The target is 2-amino-4-hydroxy-6-hydroxymethyldihydropteridine pyrophosphokinase from Oceanospirillaceae.

Target sequence: MHNFCTTFRQGIHMNHYLLGLGSNINPEENLPRARAALAGITDVITISPVVDTPAVGDSFNYPFQNQLMLVCSPLESTELKQQLLDIEEKLGREPKCEARKFKDRTIDIDILGEAQSREDCIQFPLDESYYLSAREQWQLSNPAASSSLTSG

Starting minibinder sequence: NEEEEEEEEYDKRFLERLFQIAETALKRGNFEKFFALAFLIARTLINNPDKFSEEVFREFMERLIELIASA

Here is the predicted structure of the unmutated complex.
């Protein structure tokens, strides 16, 4: 499949984005919540496995979980960024049922790359070790079935 | 209660931004982008029945239909 998502004809998707997600406050709850919010405003093509990153130094109290997502959207990157900021704001206002540390990151969503094709986007150059690790695990576990889930 | 009102406000804000982007695309004659956004708005409303009251859903859906009709 040398021409996936070529597909300027594949419905209404116009831009491919590689997104990076990170959380160290209840990440097992907050990463799925972030993915659900993103699925409401993008078409999710595929997601990486979650990787665990140890807390580094004294700045964070809990280890991070990080994950990559490949999405399509009719939004330009500046438009998408505004929606991502809204998601971060909404999820950062966690219910008051537990008084956890507010300095840690409930959710952080970054646009890591943008391209005209799935292949170019998923291979977008990355600098952070935890995103590189997530992509490596993605490639080891990435069956064709995962990529087909996001074309519907 | 205040938490439910805050949740609905943020969910409405997401849709309001999509409407503004769609309206701008329409003013610029970018019909492909406009209809992509119209579809996304409709999908968001239909797939999230728990996020919007019936009245809010109706108001946004009517607004969407009118916007499409004006295109």
């Amino acid at each position: 499949m040398h021409n996936f998502c070529t597909t300027f004809r594949q419905g209404i998707h116009m831009n491919h984005y590689l997104l990076g997600l990170g959380s160290n406050i209840n990440p097992e709850e907050n990463l799925p919540r972030a993915r659900a919010a993103l699925a409401g405003i993008t078409d999710v093509i595929t997601i990486s496995p979650v990787v665990d990153t140890p807390a580094v130094g004294d700045s964070f109290n809990y280890p991070f979980q990080n994950q990559l997502m490949l999405v399509c959207s009719p939004l330009e990157s500046t438009e998408l960024k505004q929606q991502l900021l809204d998601i971060e704001e909404k999820l950062g206002r966690e219910p008051k049922c537990e008084a956890r540390k507010f300095k840690d990151r409930t959710i952080d969503i970054d646009i890591l790359g943008e391209a005209q094709s799935r292949e170019d986007c998923i291979q977008f150059p990355l600098d952070e070790s935890y995103y590189l690790s997530a992509r490596e695990q993605w490639q080891l576990s990435n069956p064709a079935a995962s990529s087909s889930l996001t074309s519907g | 209660n205040e938490e439910e009102e805050e949740e609905e406000e943020y969910d409405k804000r997401f849709l309001e931004r999509l409407f503004q982007i769609a309206e701008t695309a329409l003013k610029r004659g970018n019909f492909e982008k406009f209809f992509a956004l119209a579809f996304l708005i409709a999908r968001t409303l239909i797939n999230n029945p728990d996020k919007f009251s019936e009245e809010v859903f109706r108001e946004f859906m009517e607004r969407l239909i009118e916007l499409i009709a004006s295109a």

All structures and binding outcomes described here are computed predictions, not measurements.

## Step 1: I21A and K33R

The starting binder has no reliable pose on the target, so the contacts of its Ile21 (helix 1) and Lys33 (helix 2) are unknown. What do the swaps I21A and K33R do?

Result: The variant is a better predicted binder and becomes the parent sequence. Its Arg33 hydrogen-bonds to the backbone of target Pro74 and forms salt bridges with target Glu76 and Glu79, while its Ala21 just grazes target Leu75 and Glu79. Arginine plausibly suits this acidic patch, and alanine may allow a closer approach, but their effects are not separated here.

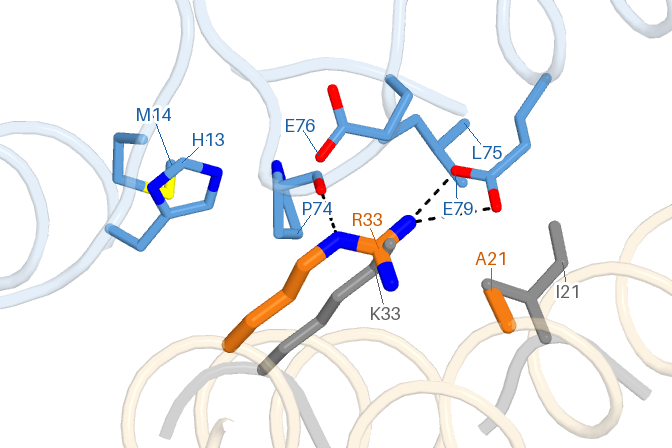
K33R and I21A, with old side chains in gray, new ones in orange, and target residues including Pro74, Leu75, Glu76 and Glu79 in blue. Here and below, any dashes link polar atoms that lie close in one sampled model; the text counts only contacts that most of the models share.

## Step 2: Y10R

Binder Tyr10, in helix 1, rests against Asp86 and Lys90 of a target helix. How does Y10R fare?

Result: It is far inferior by the score, with no dependable pose. Although arginine could pair with target Asp86, it probably packs less well than the ring and may repel target Lys90.

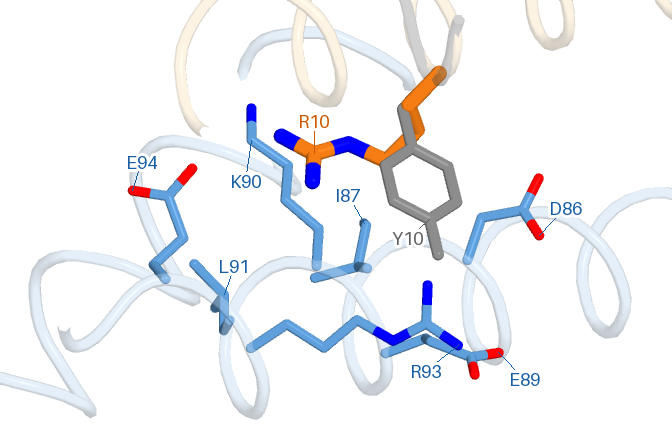
Y10R overlaid on the parent's pose, near target Asp86, Ile87 and Lys90.

## Step 3: Y10E

Y10E puts a negative charge where binder Tyr10 meets target Asp86 and Lys90. What follows?

Result: The variant is predicted to bind much more weakly and cannot be placed with confidence. Since either charge fares poorly, this spot seems to favor ring packing over charge pairing.

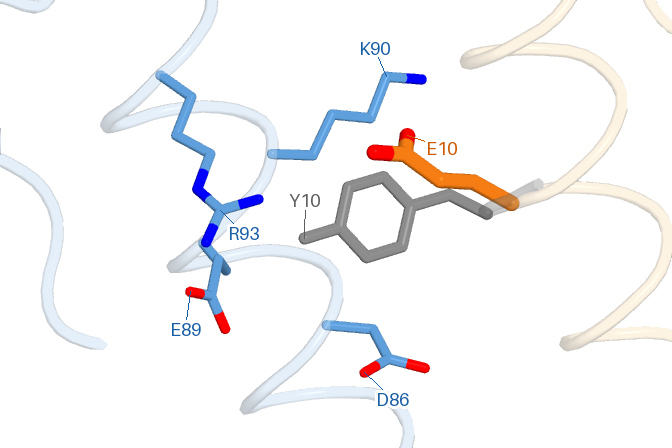
Y10E overlaid on the parent's pose, near target Asp86, Glu89 and Lys90.

## Step 4: R13H and A36Q

The binder's Arg13 (helix 1) forms a salt bridge with target Asp86, and its Ala36 (helix 2) sits against Pro74 in a target loop. What is the effect of R13H with A36Q?

Result: The pair is predicted to destabilize the complex greatly, leaving no clear binding mode. Mostly neutral histidine likely gives up the salt bridge, and glutamine may crowd the proline. Either could be responsible.

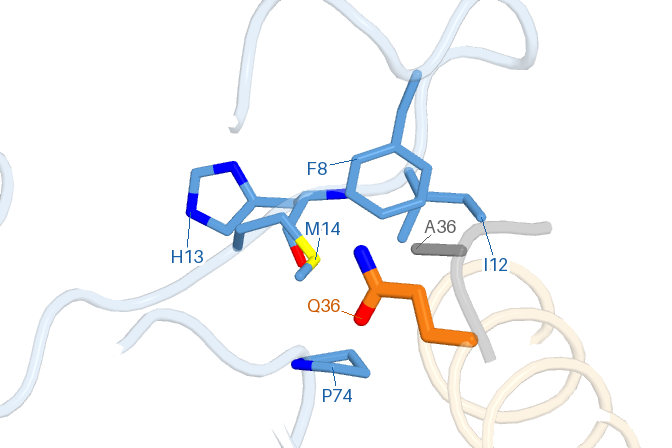
A36Q with target His13, Met14 and Pro74.

## Step 5: R13N and R33N

Binder Arg13 pairs with target Asp86, while binder Arg33 engages target Pro74, Glu76 and Glu79. How do R13N and R33N compare with the parent sequence?

Result: They give a far poorer predicted binder whose placement is uncertain. Short, neutral asparagine cannot form the salt bridges at either site, though the cost of each swap is unknown.

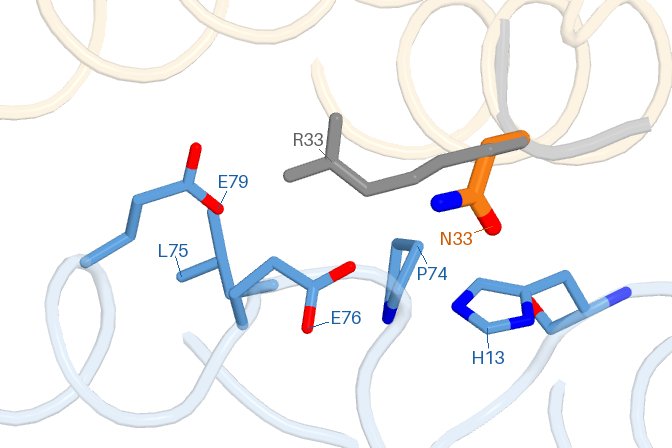
R33N overlaid on the parent's pose, near target Pro74, Glu76 and Glu79.

## Step 6: R17S and R33N

In helix 1, binder Arg17 lies against target Gln82, hydrogen-bonds to its backbone and forms a salt bridge with target Asp86. What happens when R17S joins R33N, which replaces the arginine beside target Pro74, Glu76 and Glu79?

Result: Predicted binding is much weaker, and no convincing pose emerges. Small neutral side chains presumably cost each helix a charged anchor.

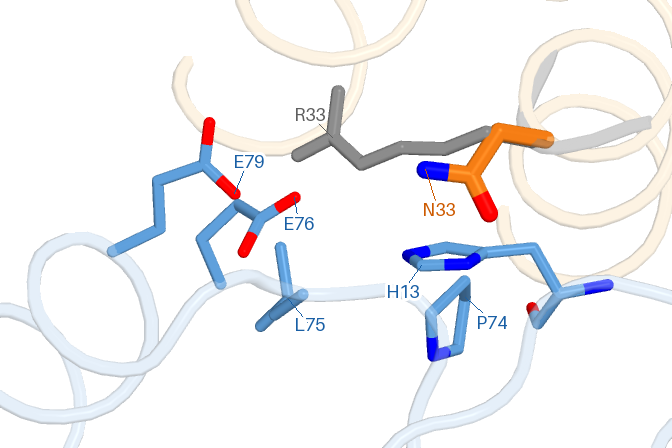
R33N laid onto the parent's pose, beside target Pro74, Leu75, Glu76 and Glu79.

## Step 7: R17K and R43Q

Binder Arg17 contacts target Gln82 and Asp86, and binder Arg43 (helix 2) forms a salt bridge with Asp43 on a target strand. What do R17K and R43Q do?

Result: By the score, the variant is far inferior, and its pose is unresolved. Lysine keeps the charge but has fewer hydrogen-bonding options, whereas glutamine drops the charge altogether. Either loss may matter.

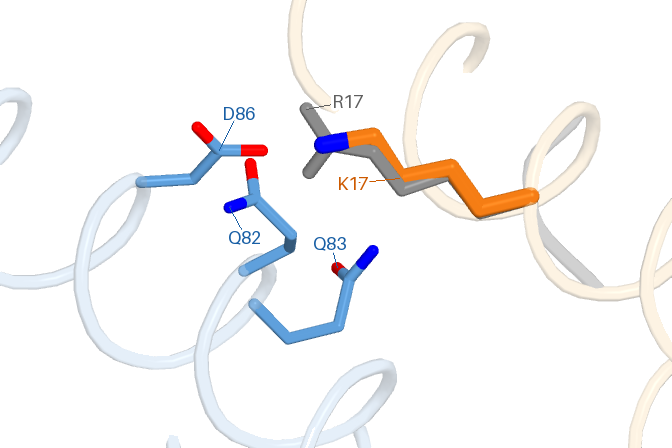
R17K with target Gln82, Gln83 and Asp86.

## Step 8: L37Q and L40G

The binder's Leu37 and Leu40, both in helix 2, press against target Pro74. How does the complex respond to L37Q and L40G?

Result: These swaps are predicted to destabilize it severely, and no trustworthy pose remains. They probably strip nonpolar cover from the proline, and glycine may also loosen the helix.

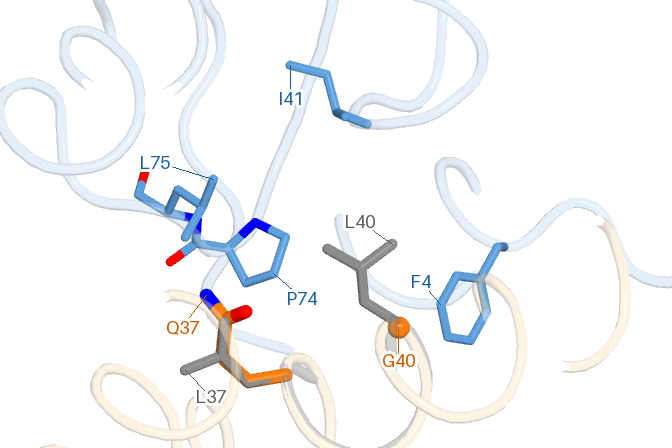
L37Q and L40G overlaid on the parent's pose, near target Ile41, Pro74 and Leu75.

## Step 9: A36N

Binder Ala36 touches target Pro74. What does A36N do on its own?

Result: The variant is a poorer predicted binder, without a well-defined pose. As with glutamine in step 4, a larger polar side chain likely fits badly where a methyl group meets the proline.

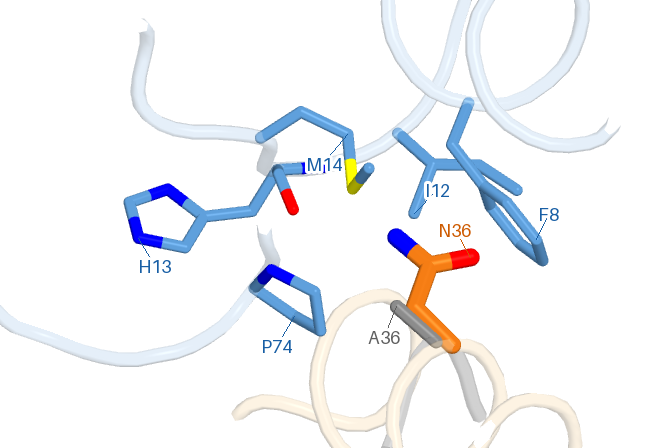
A36N overlaid on the parent's pose, near target His13, Met14 and Pro74.

## Step 10: E7K and Y10W

In helix 1, binder Glu7 forms a salt bridge with target Lys90, and binder Tyr10 leans on target Asp86 and Lys90. What comes of E7K with Y10W?

Result: This design is predicted to bind far more weakly, and its contacts cannot be assigned. The new lysine may repel target Lys90, tryptophan may be too bulky, or both.

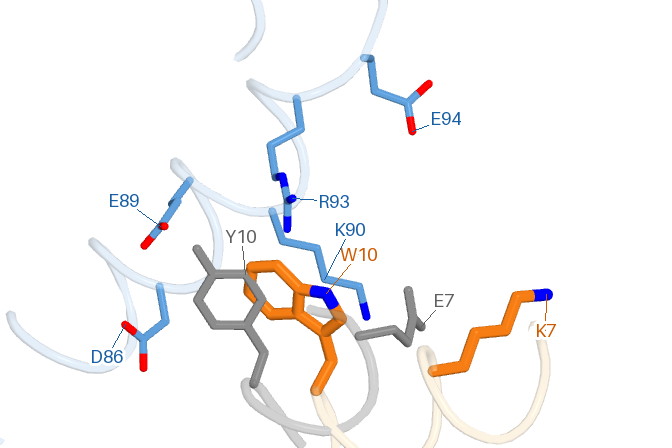
Y10W and E7K with target Asp86, Glu89 and Lys90.

## Step 11: E3D and L37A

Binder Glu3, in helix 1, has no lasting target contact, while binder Leu37 lies against target Pro74. How do E3D and L37A fare?

Result: They are far inferior by the score, yielding no reliable pose. Trimming the leucine is the likelier cause, given its place at the interface, although aspartate could also weaken helix 1.

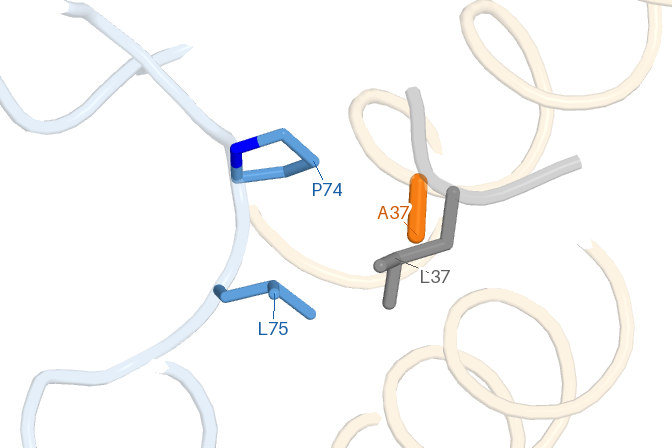
L37A with target Pro74 and Leu75.

## Step 12: R17Y

Binder Arg17 reaches both the backbone of target Gln82 and the charge of target Asp86. What is the effect of R17Y?

Result: The swap is predicted to destabilize the complex, and the binder's placement becomes uncertain. A neutral ring apparently cannot replace arginine's combination of charge and hydrogen bonding.

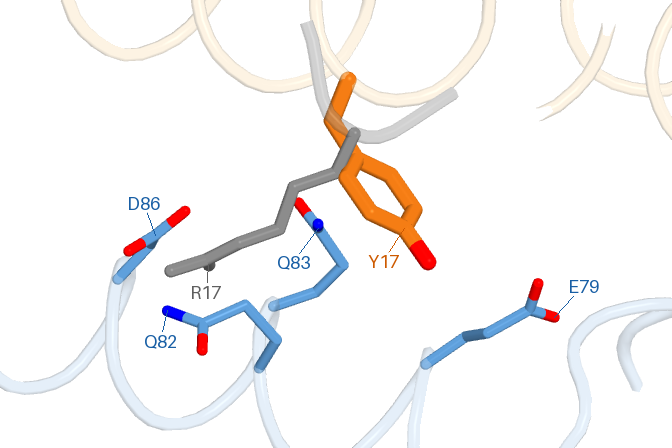
R17Y with target Glu79, Gln82, Gln83 and Asp86.

## Step 13: F39N

Binder Phe39, in helix 2, nestles against target Phe4 and Phe8. What happens with F39N?

Result: The variant is predicted to bind more tightly and becomes the parent sequence. Its Asn39 makes no persistent target contact. Binder Arg17 trades its hydrogen bond to the backbone of target Gln82 for one to target Gln83, and binder Arg28 gains a salt bridge with target Glu76. Releasing the aromatic contact may let the binder settle differently, but the local contacts do not explain the gain.

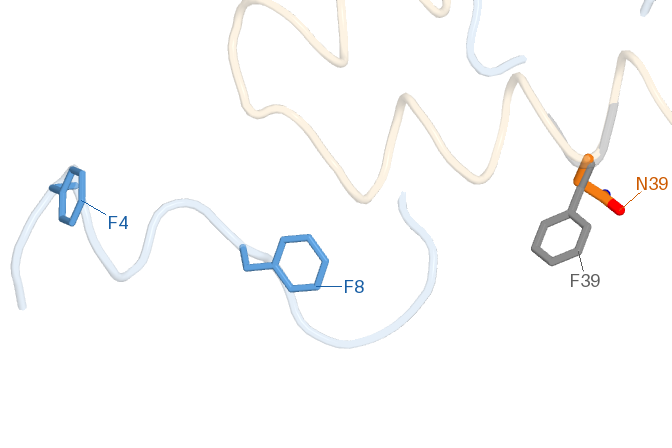
F39N with target Phe4 and Phe8.

## Step 14: R13K and F14Q

In helix 1, binder Arg13 pairs with target Asp86, and binder Phe14 lies against target Ile41 and Gln83. What do R13K and F14Q do?

Result: The pair is superior by the score, and both swaps are carried forward. Binder Lys13 keeps the salt bridge and also packs against target Asp86, while binder Gln14 makes a backbone hydrogen bond to target Gln83. Binder Arg17 shifts its hydrogen bond from target Gln83 to Gln82 and now presses on Asp86. Binder Ala21 settles against target Glu79, but binder Glu7 loses its salt bridge. A closer fit along the target helix may explain the gain, though neither swap can be credited alone.

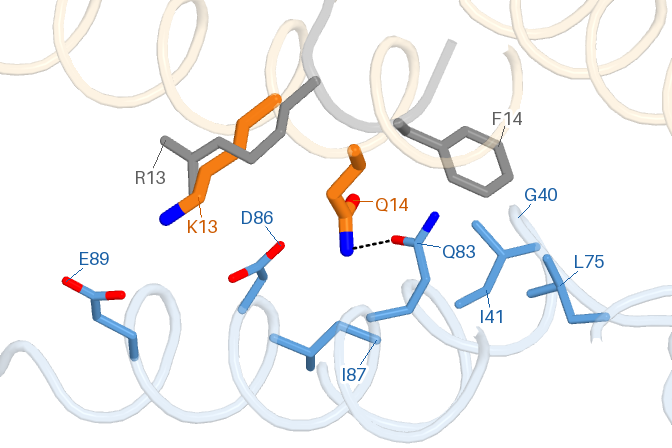
F14Q and R13K with target Ile41, Gln83 and Asp86.

## Step 15: R33K

Binder Arg33 now hydrogen-bonds to the backbone of target Pro74, rests on Pro74 and Glu76, and pairs with target Glu79. How does R33K compare?

Result: It gives a poorer predicted binder, so the arginine stays. Binder Lys33 forms salt bridges with target Glu76 and Glu79 but lacks the backbone hydrogen bond and the packing. Elsewhere, the binder's Tyr10 and Glu32 gain contacts with target Glu89 and Ile12, respectively, while its Ala21 loses its packing against target Glu79. Charge alone seems not to account for arginine's value.

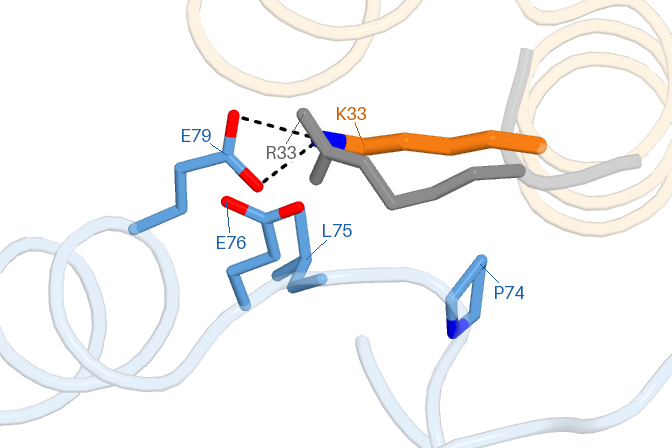
R33K with target Pro74, Leu75, Glu76 and Glu79.

## Step 16: Y10R and R33Q

Binder Tyr10 covers target Asp86, Ile87 and Lys90, and binder Arg33 engages target Pro74, Glu76 and Glu79. What follows from Y10R with R33Q?

Result: The design is predicted to bind much more weakly and has no credible pose. Y10R is already costly alone in step 2, and removing the charge at binder position 33 may add to the harm.

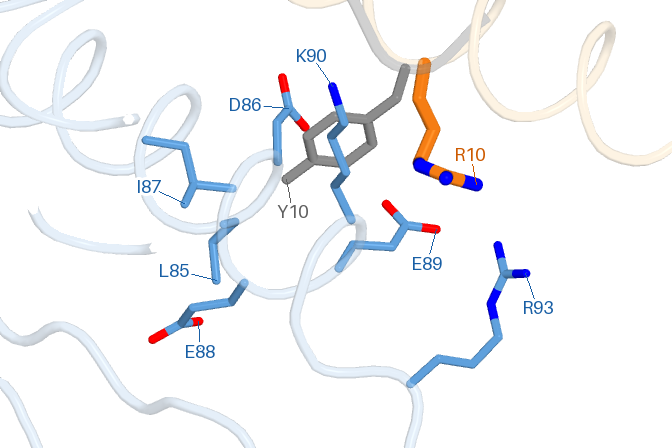
Y10R with target Asp86, Ile87 and Lys90.

## Step 17: Y10F

Y10F removes the hydroxyl from binder Tyr10, which lies across target Asp86, Ile87 and Lys90. How does the complex respond?

Result: The swap is predicted to stabilize it and joins the parent sequence. Binder Phe10 keeps the same partners, binder Glu7 regains its salt bridge with target Lys90, and binder Gln14 packs against target Gln83. The six-membered ring seems to be what matters, and the hydroxyl may be awkward to bury.

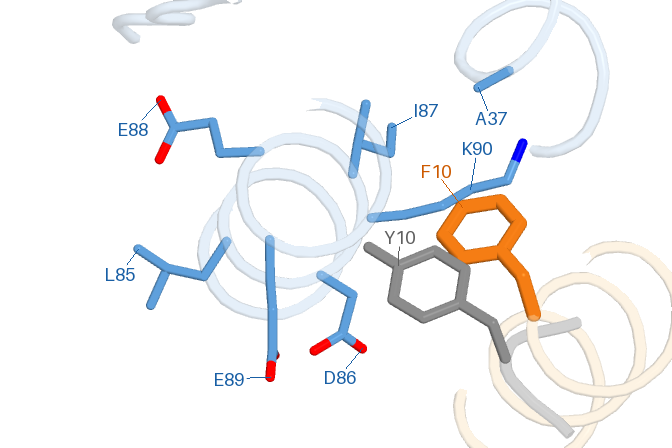
Y10F with target Asp86, Ile87 and Lys90.

## Step 18: N1S and T44V

Binder Asn1, in a terminal loop, has no consistent target contact, while binder Thr44 (helix 2) hydrogen-bonds to the backbone of target Gly40. What comes of N1S and T44V?

Result: The variant is a better predicted binder, and both swaps are kept. Its Ser1 has no steady partner, its Val44 only brushes target Gly40, and its Gln14 no longer packs against target Gln83. These contacts do not explain the improvement.

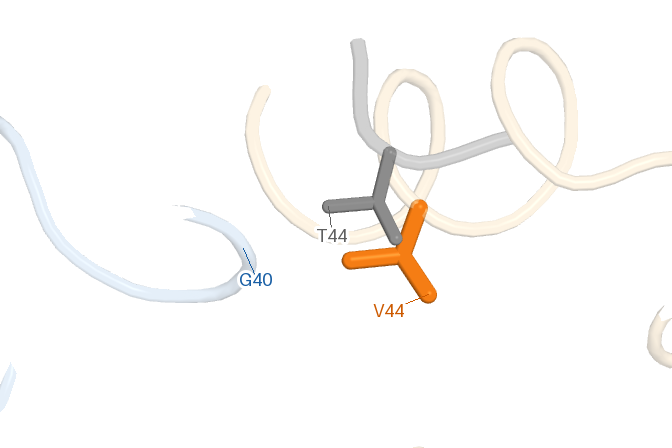
T44V with target Gly40.

## What the target favors

The best design is that of step 18, which carries N1S, Y10F, R13K, F14Q, I21A, K33R, F39N and T44V. It is far superior to the start by the score, and its interface is predicted with confidence.

Final sequence: SEEEEEEEEFDKKQLERLFQAAETALKRGNFERFFALANLIARVLINNPDKFSEEVFREFMERLIELIASA

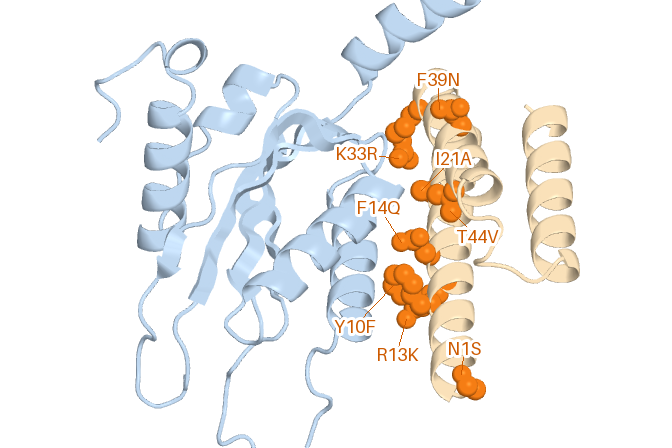
The final complex, with the target in pale blue, the binder in pale orange and side chains that differ from the start as orange spheres.

The predictions favor a binder that meets the target's acidic residues with long, positive side chains. The binder's Lys13 and Arg17 pair with target Asp86, its Arg28 with target Glu76, its Arg33 with target Glu76 and Glu79, and its Arg43 with target Asp43. Single swaps support arginine at binder positions 17 and 33, and at 33 even lysine falls short.

Nonpolar packing completes the modelled interface. Phenylalanine is preferred at binder position 10, over target Asp86, Ile87 and Lys90. The binder's Leu18, Ala36, Leu37 and Leu40 cover the target's Pro74, Leu75 and Ile41, and its small Ala21 fits against target Glu79. Polar side chains are accepted at binder position 14, beside target Ile41 and Gln83, and at 39, where asparagine outperforms phenylalanine.

On the binder, the predictions disfavor a charge at position 10, tyrosine at 17 and a larger polar residue at 36. They also argue against neutral residues at 13, 33 or 43 and against replacing the leucines at 37 and 40, though that evidence comes only from paired swaps.